The target is the replication-associated protein of Geminiviridae.

Target sequence: MSQETNQRKKSLVIEGPSRTGKTQWARSLAQHNYWAETVDFSMYDDKALYNVIDDIPFQYLPCKKALLGCQHNYIANEKYRKKQTIKGGIPAIVLCNPDQSYEDAITNWHASFKPWAEDNIIFVKINSSLY

Starting binder sequence: GGFLKIEITDKNILESMLARFKLFLGAVSGIDEEEIKKLVKKVNEASKNSAPGAKKRYRKFMKKHKEYREKNPEEFNKMTPEEHIALLEKIAKQ

In silico complex, binder last:
Amino acid sequence: MSQETNQRKKSLVIEGPSRTGKTQWARSLAQHNYWAETVDFSMYDDKALYNVIDDIPFQYLPCKKALLGCQHNYIANEKYRKKQTIKGGIPAIVLCNPDQSYEDAITNWHASFKPWAEDNIIFVKINSSLY
Amino acid sequence: GGFLKIEITDKNILESMLARFKLFLGAVSGIDEEEIKKLVKKVNEASKNSAPGAKKRYRKFMKKHKEYREKNPEEFNKMTPEEHIALLEKIAKQ
């Protein structure tokens, strides 16, 4: 068996109220892709160290396991766009408010997803302003 | 649930911020799961020992990091995760 399971990259889901500074923090770390409202693979930056997924509800997130599980070389099969292979291999920082909690959405998703998420996602709750 | 969870409070902001940067940037470099668990534990324990003025120190830290990024944008974008961690540690000592 491969030793790679002990070096698995993990994505972050940061849940907190508006105006806590979570977006500002997430975008300050390094070079990244940034998506709000919808994920747009057409401008994917292969040199990015992570993706920021800002206020996109879980049910609408495309390529859920690829994005949250740091998959390499996956197909972005978006409607009305040419297929493209995404280099990937980088984690995501998901930013959400409590009324659109990813933890809740994942818990209520189909049964096989929650155990997968436990291995691939770290959940962060913010109770007060980061700034 | 068996999720790994972190709670951010005013008491642990500075220490948790450094650990969060290391946790995230370490995750992009592929650190093993045992090291990730140690970082999560360290962040969660910091809330018990946070000193007064932690929020002010965090703002000062973030201001210095932002100033570096804005002065050196091309260099910042070329940095490896290890270089980013080194920069954060350098700023934290100031």

All structures and binding effects described here are computed predictions; none has been measured.

The predicted effect of D10S on affinity is strongly detrimental. In the starting design, binder Asp10 lies in a loop and forms a hydrogen bond with target Ser128. Serine is shorter and uncharged, so it may fail to keep that bond, although the variant cannot be placed reliably enough on the target to tell. The starting design remains the best design so far.

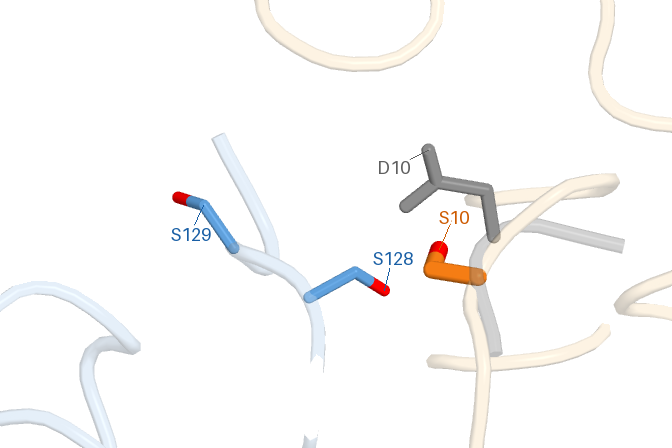
D10S near target Ser128 and Ser129, with the old side chain in gray, the new one in orange and target residues in blue. Each close-up shows one of several predicted models, with close polar atoms joined by dashes; a bond that most other predictions lack is treated as absent in the text.

If E7T is engineered into the binder, the target is expected to find it a looser partner. Glu7, on the binder's first strand, only grazes target Lys125 and Asn127, and the threonine variant has no dependable bound model. Threonine generally suits strands, so the cost may come from removing a long, negatively charged side chain near a lysine. Glu7 is retained.

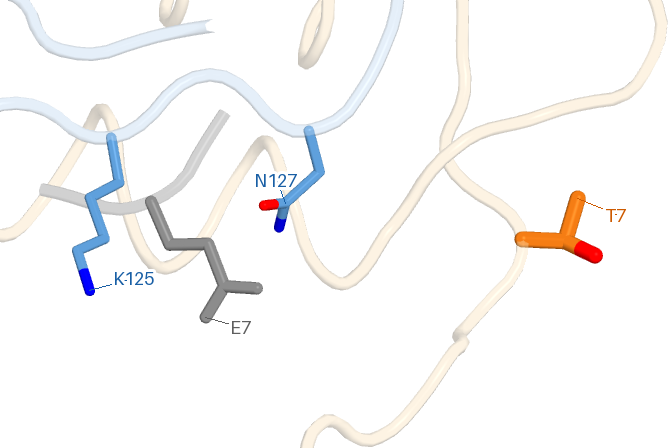
E7T overlaid on the earlier design's pose, beside target Lys125 and Asn127.

With I8V under evaluation, the resulting design is predicted to be a far looser binder than the best design so far. Binder Ile8, on the first strand, rests against target Val124 and Ile126, while its backbone pairs with those of target Lys125 and Asn127. Valine is only one carbon smaller, yet the binding mode becomes uncertain. The extra reach of isoleucine may help support the strand pairing, and Ile8 stays.

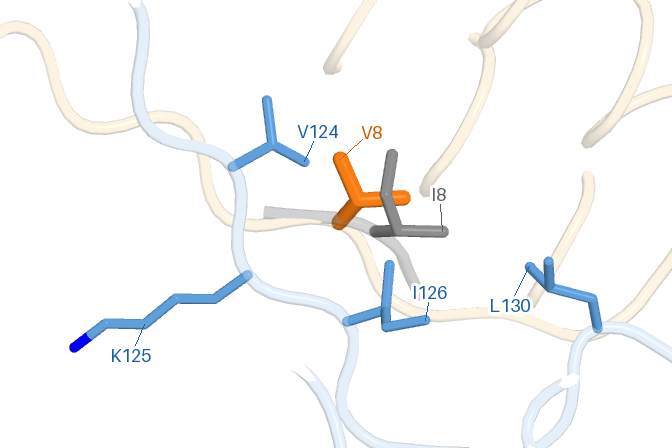
I8V with target Val124, Lys125, Ile126 and Leu130.

Following F3A, the binder is expected to hold the target much less tightly. Phe3, in the binder's N-terminal loop, nestles among target Glu103, Lys114, Ala117, Glu118 and Phe123. Even charged residues can offer an aromatic ring a nonpolar surface through the carbon portions of their side chains. Alanine would presumably leave most of this space empty, and no clear bound arrangement emerges. The substitution is dropped.

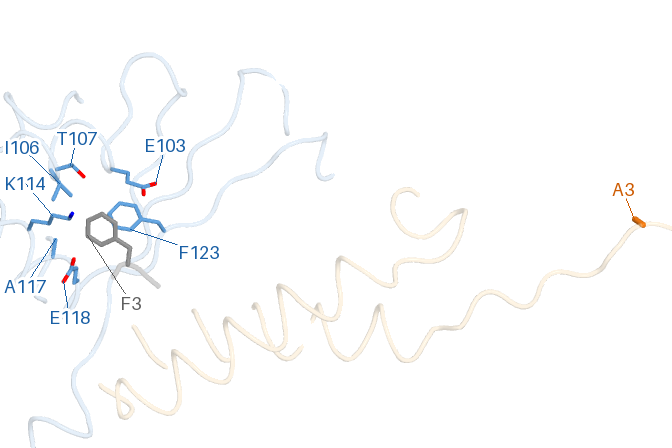
F3A superposed on the earlier pose, among target residues including Glu103, Lys114 and Phe123.

The computed outcome of F3S for engagement of the target is a large loss. The same binder ring, seated between helical target residues and target Phe123, gives way to a small polar group, and the design's position on the target is unresolved. As with alanine, lost nonpolar bulk is the likely cause, and a hydroxyl appears to be no replacement. Phe3 is kept.

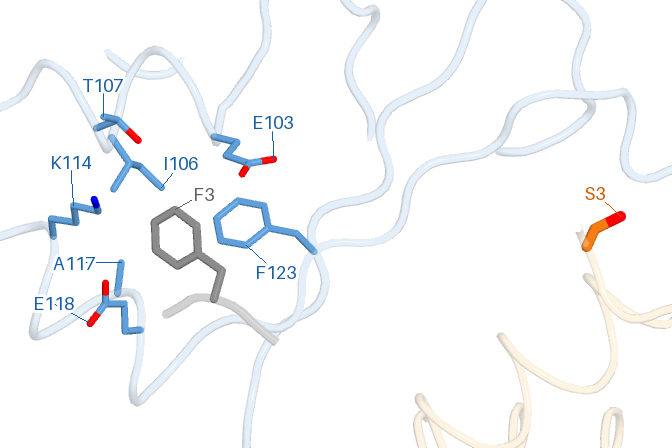
F3S overlaid on the earlier pose, with target residues including Ala117, Glu118 and Phe123.

V28Y is expected to weaken the complex with the target greatly. Val28, on the binder's first helix, makes a nonpolar contact with target Pro91. Tyrosine brings a much larger side chain that may not fit where the helix meets this target loop, but its contacts cannot be assigned with confidence. It is not carried forward.

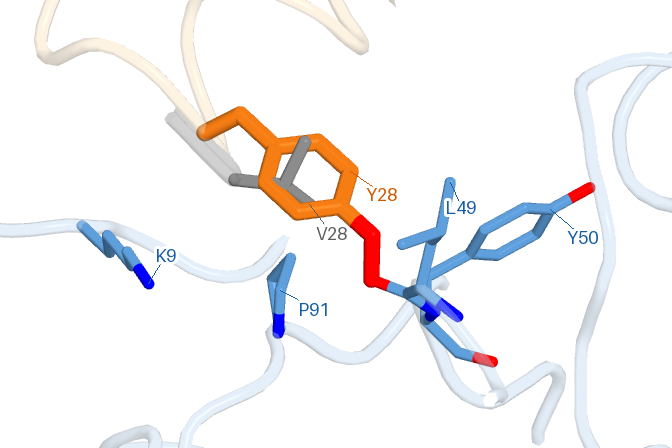
V28Y beside target Lys9, Leu49, Tyr50 and Pro91.

The modelled effect of F3I on affinity is highly detrimental. Isoleucine keeps binder position 3 hydrophobic, yet yields no trustworthy bound structure. Hydrophobicity alone therefore seems insufficient: the site lined by target Lys114, Ala117 and Phe123 may need the size or flat face of a ring, which a branched aliphatic chain lacks. Phe3 again stays.

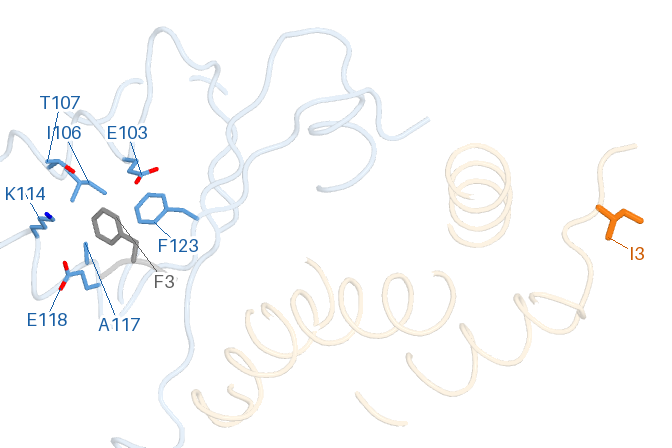
F3I laid onto the earlier pose, with target residues including Lys114, Ala117 and Phe123.

If V28N is introduced, the target is predicted to find the binder a much looser partner. Asparagine is fairly close to valine in size but would present a polar amide to the nonpolar ring of target Pro91. The variant's placement is uncertain, though the result suggests that polarity, as well as bulk, can be costly at this spot on the first helix. The binder keeps Val28.

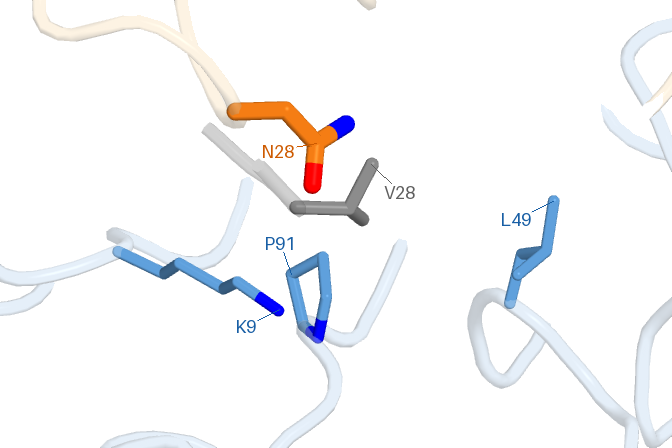
V28N near target Lys9, Leu49 and Pro91.

The substitution under test is I8N, and the design is computed to bind more loosely than the best design so far. Asparagine is a poor chemical match for target Val124 and Ile126, the hydrophobic partners of binder Ile8, and no reliable complex is obtained. The loss is nevertheless smaller than with valine, an order that the contacts do not explain. Ile8 is retained.

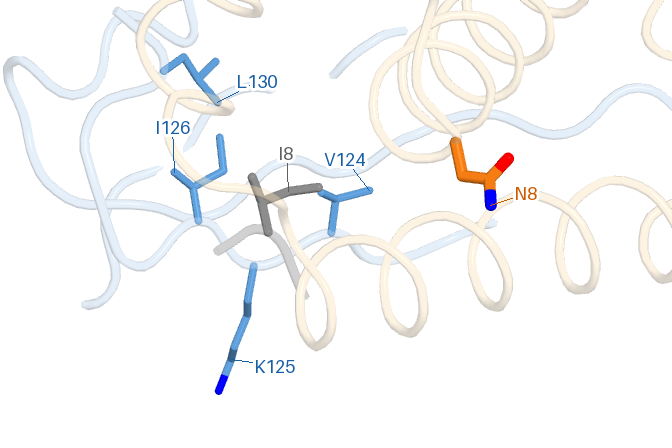
I8N superposed on the earlier pose, with target Val124, Lys125, Ile126 and Leu130.

Following A27W, the binder is predicted to grip the target far less tightly. Ala27, on the binder's first helix, has only marginal contact with target Lys9 and Lys10. Light contact need not mean ample room, and the large, rigid indole may crowd the interface. With no well-defined bound model, this remains an inference. The substitution is set aside.

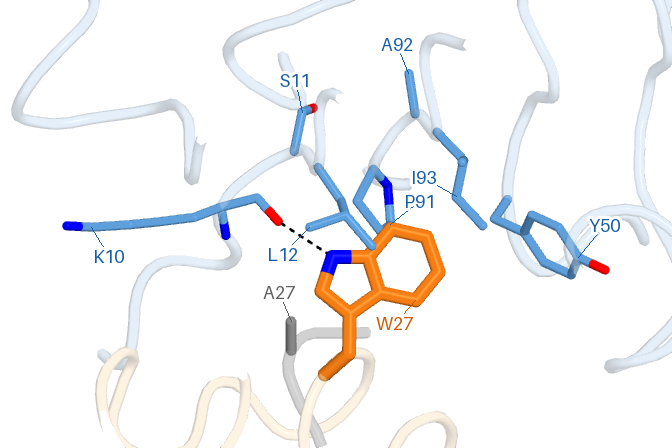
A27W among target residues including Lys10, Leu12, Tyr50 and Pro91.

For engagement of the target, the expected outcome of V28E is a large loss. Glutamate would put a charge where binder Val28 meets target Pro91, and the design finds no convincing placement. Aromatic, neutral polar and acidic replacements all fare poorly, consistent with a preference for a compact nonpolar side chain. Val28 remains.

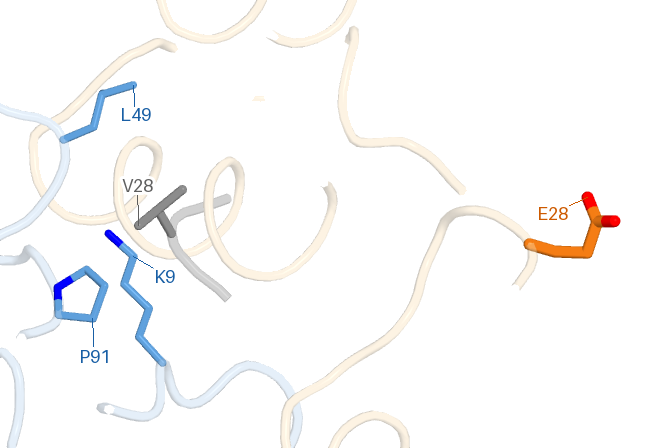
V28E overlaid on the earlier pose, near target Lys9, Leu49 and Pro91.

Together, F21L and F24M are expected to weaken the complex severely. Both lie on the binder's first helix, where Phe21 touches target Leu29 and Phe24 sits against target Leu12, Leu29, Tyr50, Pro91 and Ile93. The variant's own contacts are uncertain. Exchanging a well-surrounded ring for flexible methionine is a plausible cost, but the two effects cannot be separated. Neither substitution is kept.

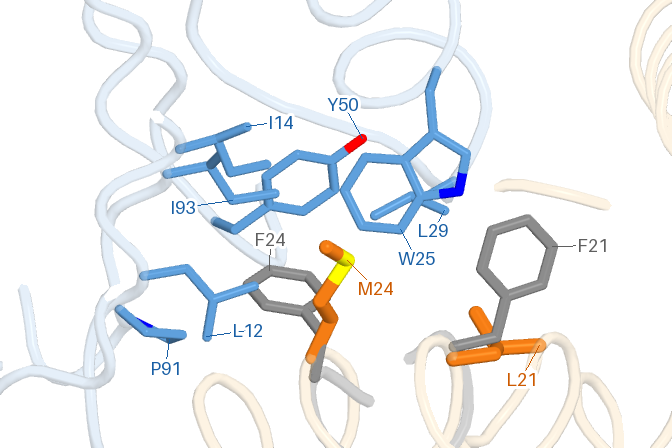
F21L and F24M laid onto the earlier pose, with target residues including Leu12, Trp25, Leu29 and Tyr50.

The predicted effect on affinity of F3S combined with A27L is detrimental. The binder loses the ring that contacts target Phe123 and its neighbours, and gains a longer side chain near target Lys9 and Lys10. The decline is milder than with F3S alone, suggesting that Leu27 partly compensates, although no dependable structure shows how. The starting design is still the best design so far.

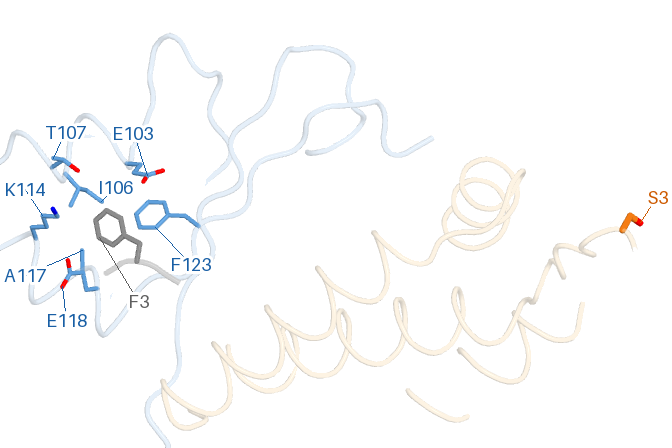
F3S from this paired design, overlaid on the earlier pose near target Glu103, Lys114 and Phe123.

If F21A is built into the binder, the target is expected to find it a much tighter partner. On the binder's first helix, Phe21 leans on target Leu29, whereas Ala21 only brushes target Trp25 and Leu29. Elsewhere, binder Ile31 gains a backbone hydrogen bond with target Arg8, and binder His84 bonds to the backbone of target Leu29, while binder Met62 loses contact with target Tyr131. Removing the ring may let the binder settle more favorably against the target. This becomes the best design so far, and F21A is carried forward.

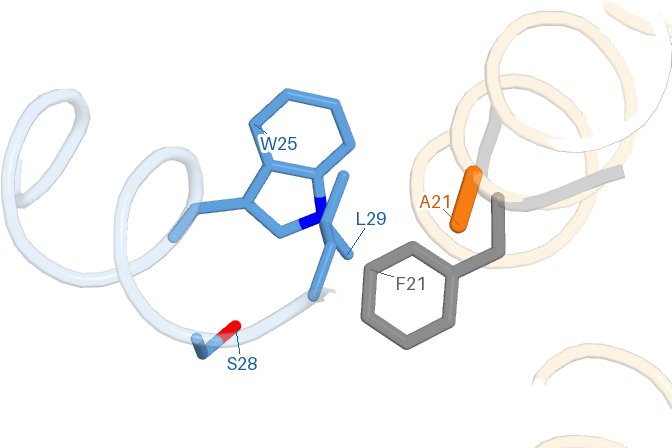
F21A facing target Trp25, Ser28 and Leu29.

When K55N is evaluated, the result is predicted to be a far looser binder than the best design so far. Lys55, on the binder's third helix, lies against target Tyr131, but Asn55 makes no persistent contact, probably because it lacks lysine's long carbon chain. The backbone bond between binder Ile31 and target Arg8 also disappears, and a contact gained between binder Phe24 and target Leu29 appears not to compensate. Lys55 is kept.

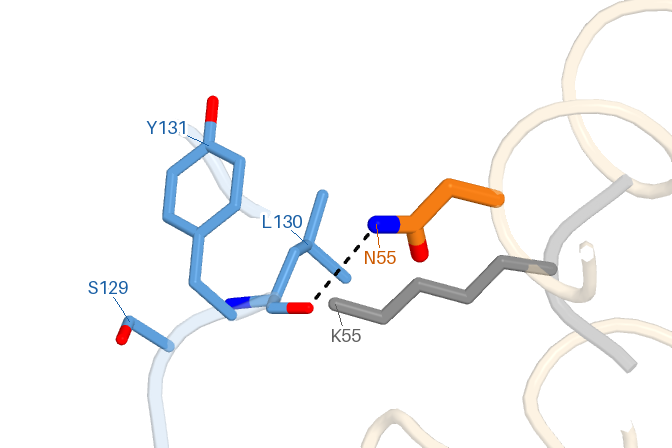
K55N beside target Ser129, Leu130 and Tyr131.

Following F3R, the binder is modelled as holding the target much less tightly. Target Glu103 and Glu118 border binder Phe3 and might seem to invite a positive charge, but the arginine variant has no credible bound arrangement. Taken with alanine, serine and isoleucine, this suggests that aromatic packing matters more here than charge pairing. The substitution is not adopted.

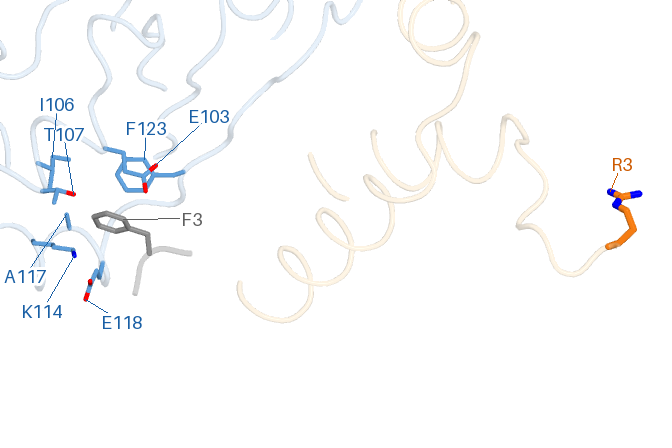
F3R superposed on the earlier pose, among target residues including Glu103, Glu118 and Phe123.

The predicted outcome of H65N for target engagement is a large loss. In the best design so far, His65 on the binder's third helix rests against target Ser28. Asparagine can mimic some of histidine's hydrogen bonding but offers less reach and surface, which may matter at this contact. The variant's binding mode is unresolved, and His65 stays.

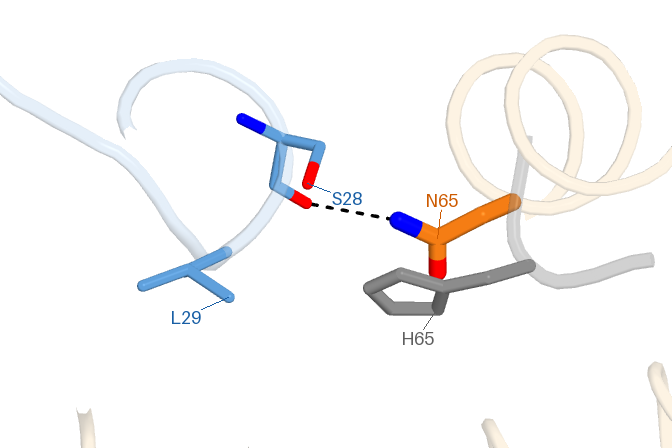
H65N next to target Ser28 and Leu29.

Together, A27L and D32T are expected to strengthen the complex greatly. Binder Ala27 only skims target Arg8, Lys9 and Lys10, whereas Leu27 packs against Lys10, plausibly using a reach that alanine lacks without the bulk of tryptophan. In the following binder loop, Asp32 contacts target Asn6 and shares a backbone hydrogen bond with it, while Thr32 merely grazes target Asn6 and Gln7. Binder Phe24 gains contact with target Leu29, and the backbone of binder Gly30 bonds to target Gln7, but binder Ile8 loses its packing against target Val124.

The earlier pairing with F3S hints that Leu27 contributes, but neither substitution is tested alone in this background, so the gain belongs to the pair. Both join F21A in the best design so far.

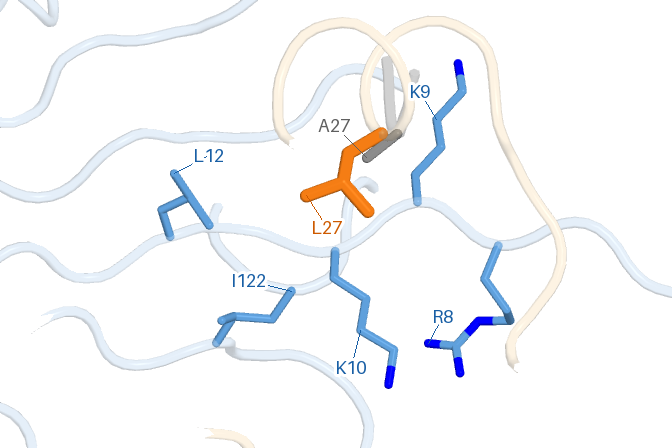
A27L with target Arg8, Lys9, Lys10, Leu12 and Ile122.

The computed effect of R20L on affinity is beneficial. Arg20, on the binder's first helix, lies against target Trp25; Leu20 keeps that contact and adds target Leu12 and Val124. This hydrophobic patch probably accommodates leucine more readily than a charged group that is costly to remove from water. Elsewhere, binder Glu7 and Arg59 gain contacts with target Asn127 and Tyr131, respectively, and the bond from binder Gly30 to target Gln7 is lost. R20L is kept.

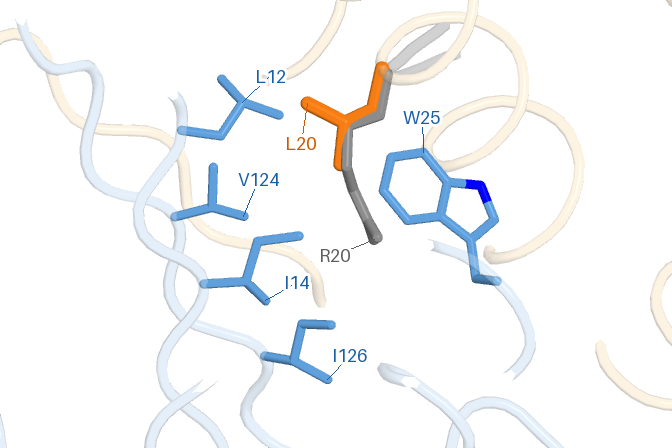
R20L among target Leu12, Ile14, Trp25, Val124 and Ile126.

The best design overall carries R20L, F21A, A27L and D32T. It is predicted to bind far better than the starting design, and its interface is modelled with confidence.

Final binder sequence: GGFLKIEITDKNILESMLALAKLFLGLVSGITEEEIKKLVKKVNEASKNSAPGAKKRYRKFMKKHKEYREKNPEEFNKMTPEEHIALLEKIAKQ

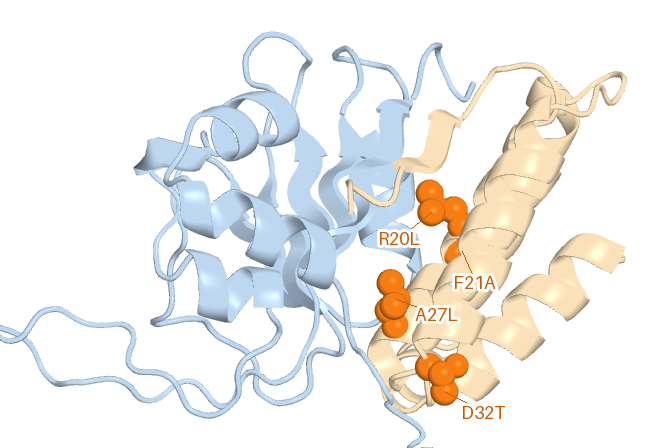
The whole final complex, with the target in pale blue, the binder in pale orange and the side chains that differ from the start as orange spheres.

Against this target, the predictions favor a binder that pairs its backbone, through Leu4, Ile6 and Ile8, with target Phe123, Lys125 and Asn127. Along this stretch of the binder they favor an aromatic Phe3 in the site beside target Phe123, isoleucine at position 8, and acidic Glu7 and Asp10 near target Asn127 and Ser128. Binder Lys5 and Glu33 add modelled salt bridges, the former to target Glu103 and the latter to target Arg8 and Lys10, although neither position is varied.

On the binder's first helix, the predictions favor nonpolar side chains sized to their sites: Leu20 against target Leu12, Trp25 and Val124, a small Ala21 beside target Trp25, and a compact Val28 on target Pro91. Binder Phe24 occupies the patch around target Tyr50 and Ile93, and binder Leu27, accompanied by Thr32, reaches target Lys10, though the support for these choices comes from paired substitutions. On the third helix, the long Lys55 is preferred against target Tyr131 and the ring of His65 against target Ser28.

The changes to avoid in the binder, according to the predictions, are small, aliphatic or charged residues at position 3, shorter side chains at positions 7, 8, 10, 55 and 65, phenylalanine at 21, tryptophan at 27, and bulky or polar residues at 28.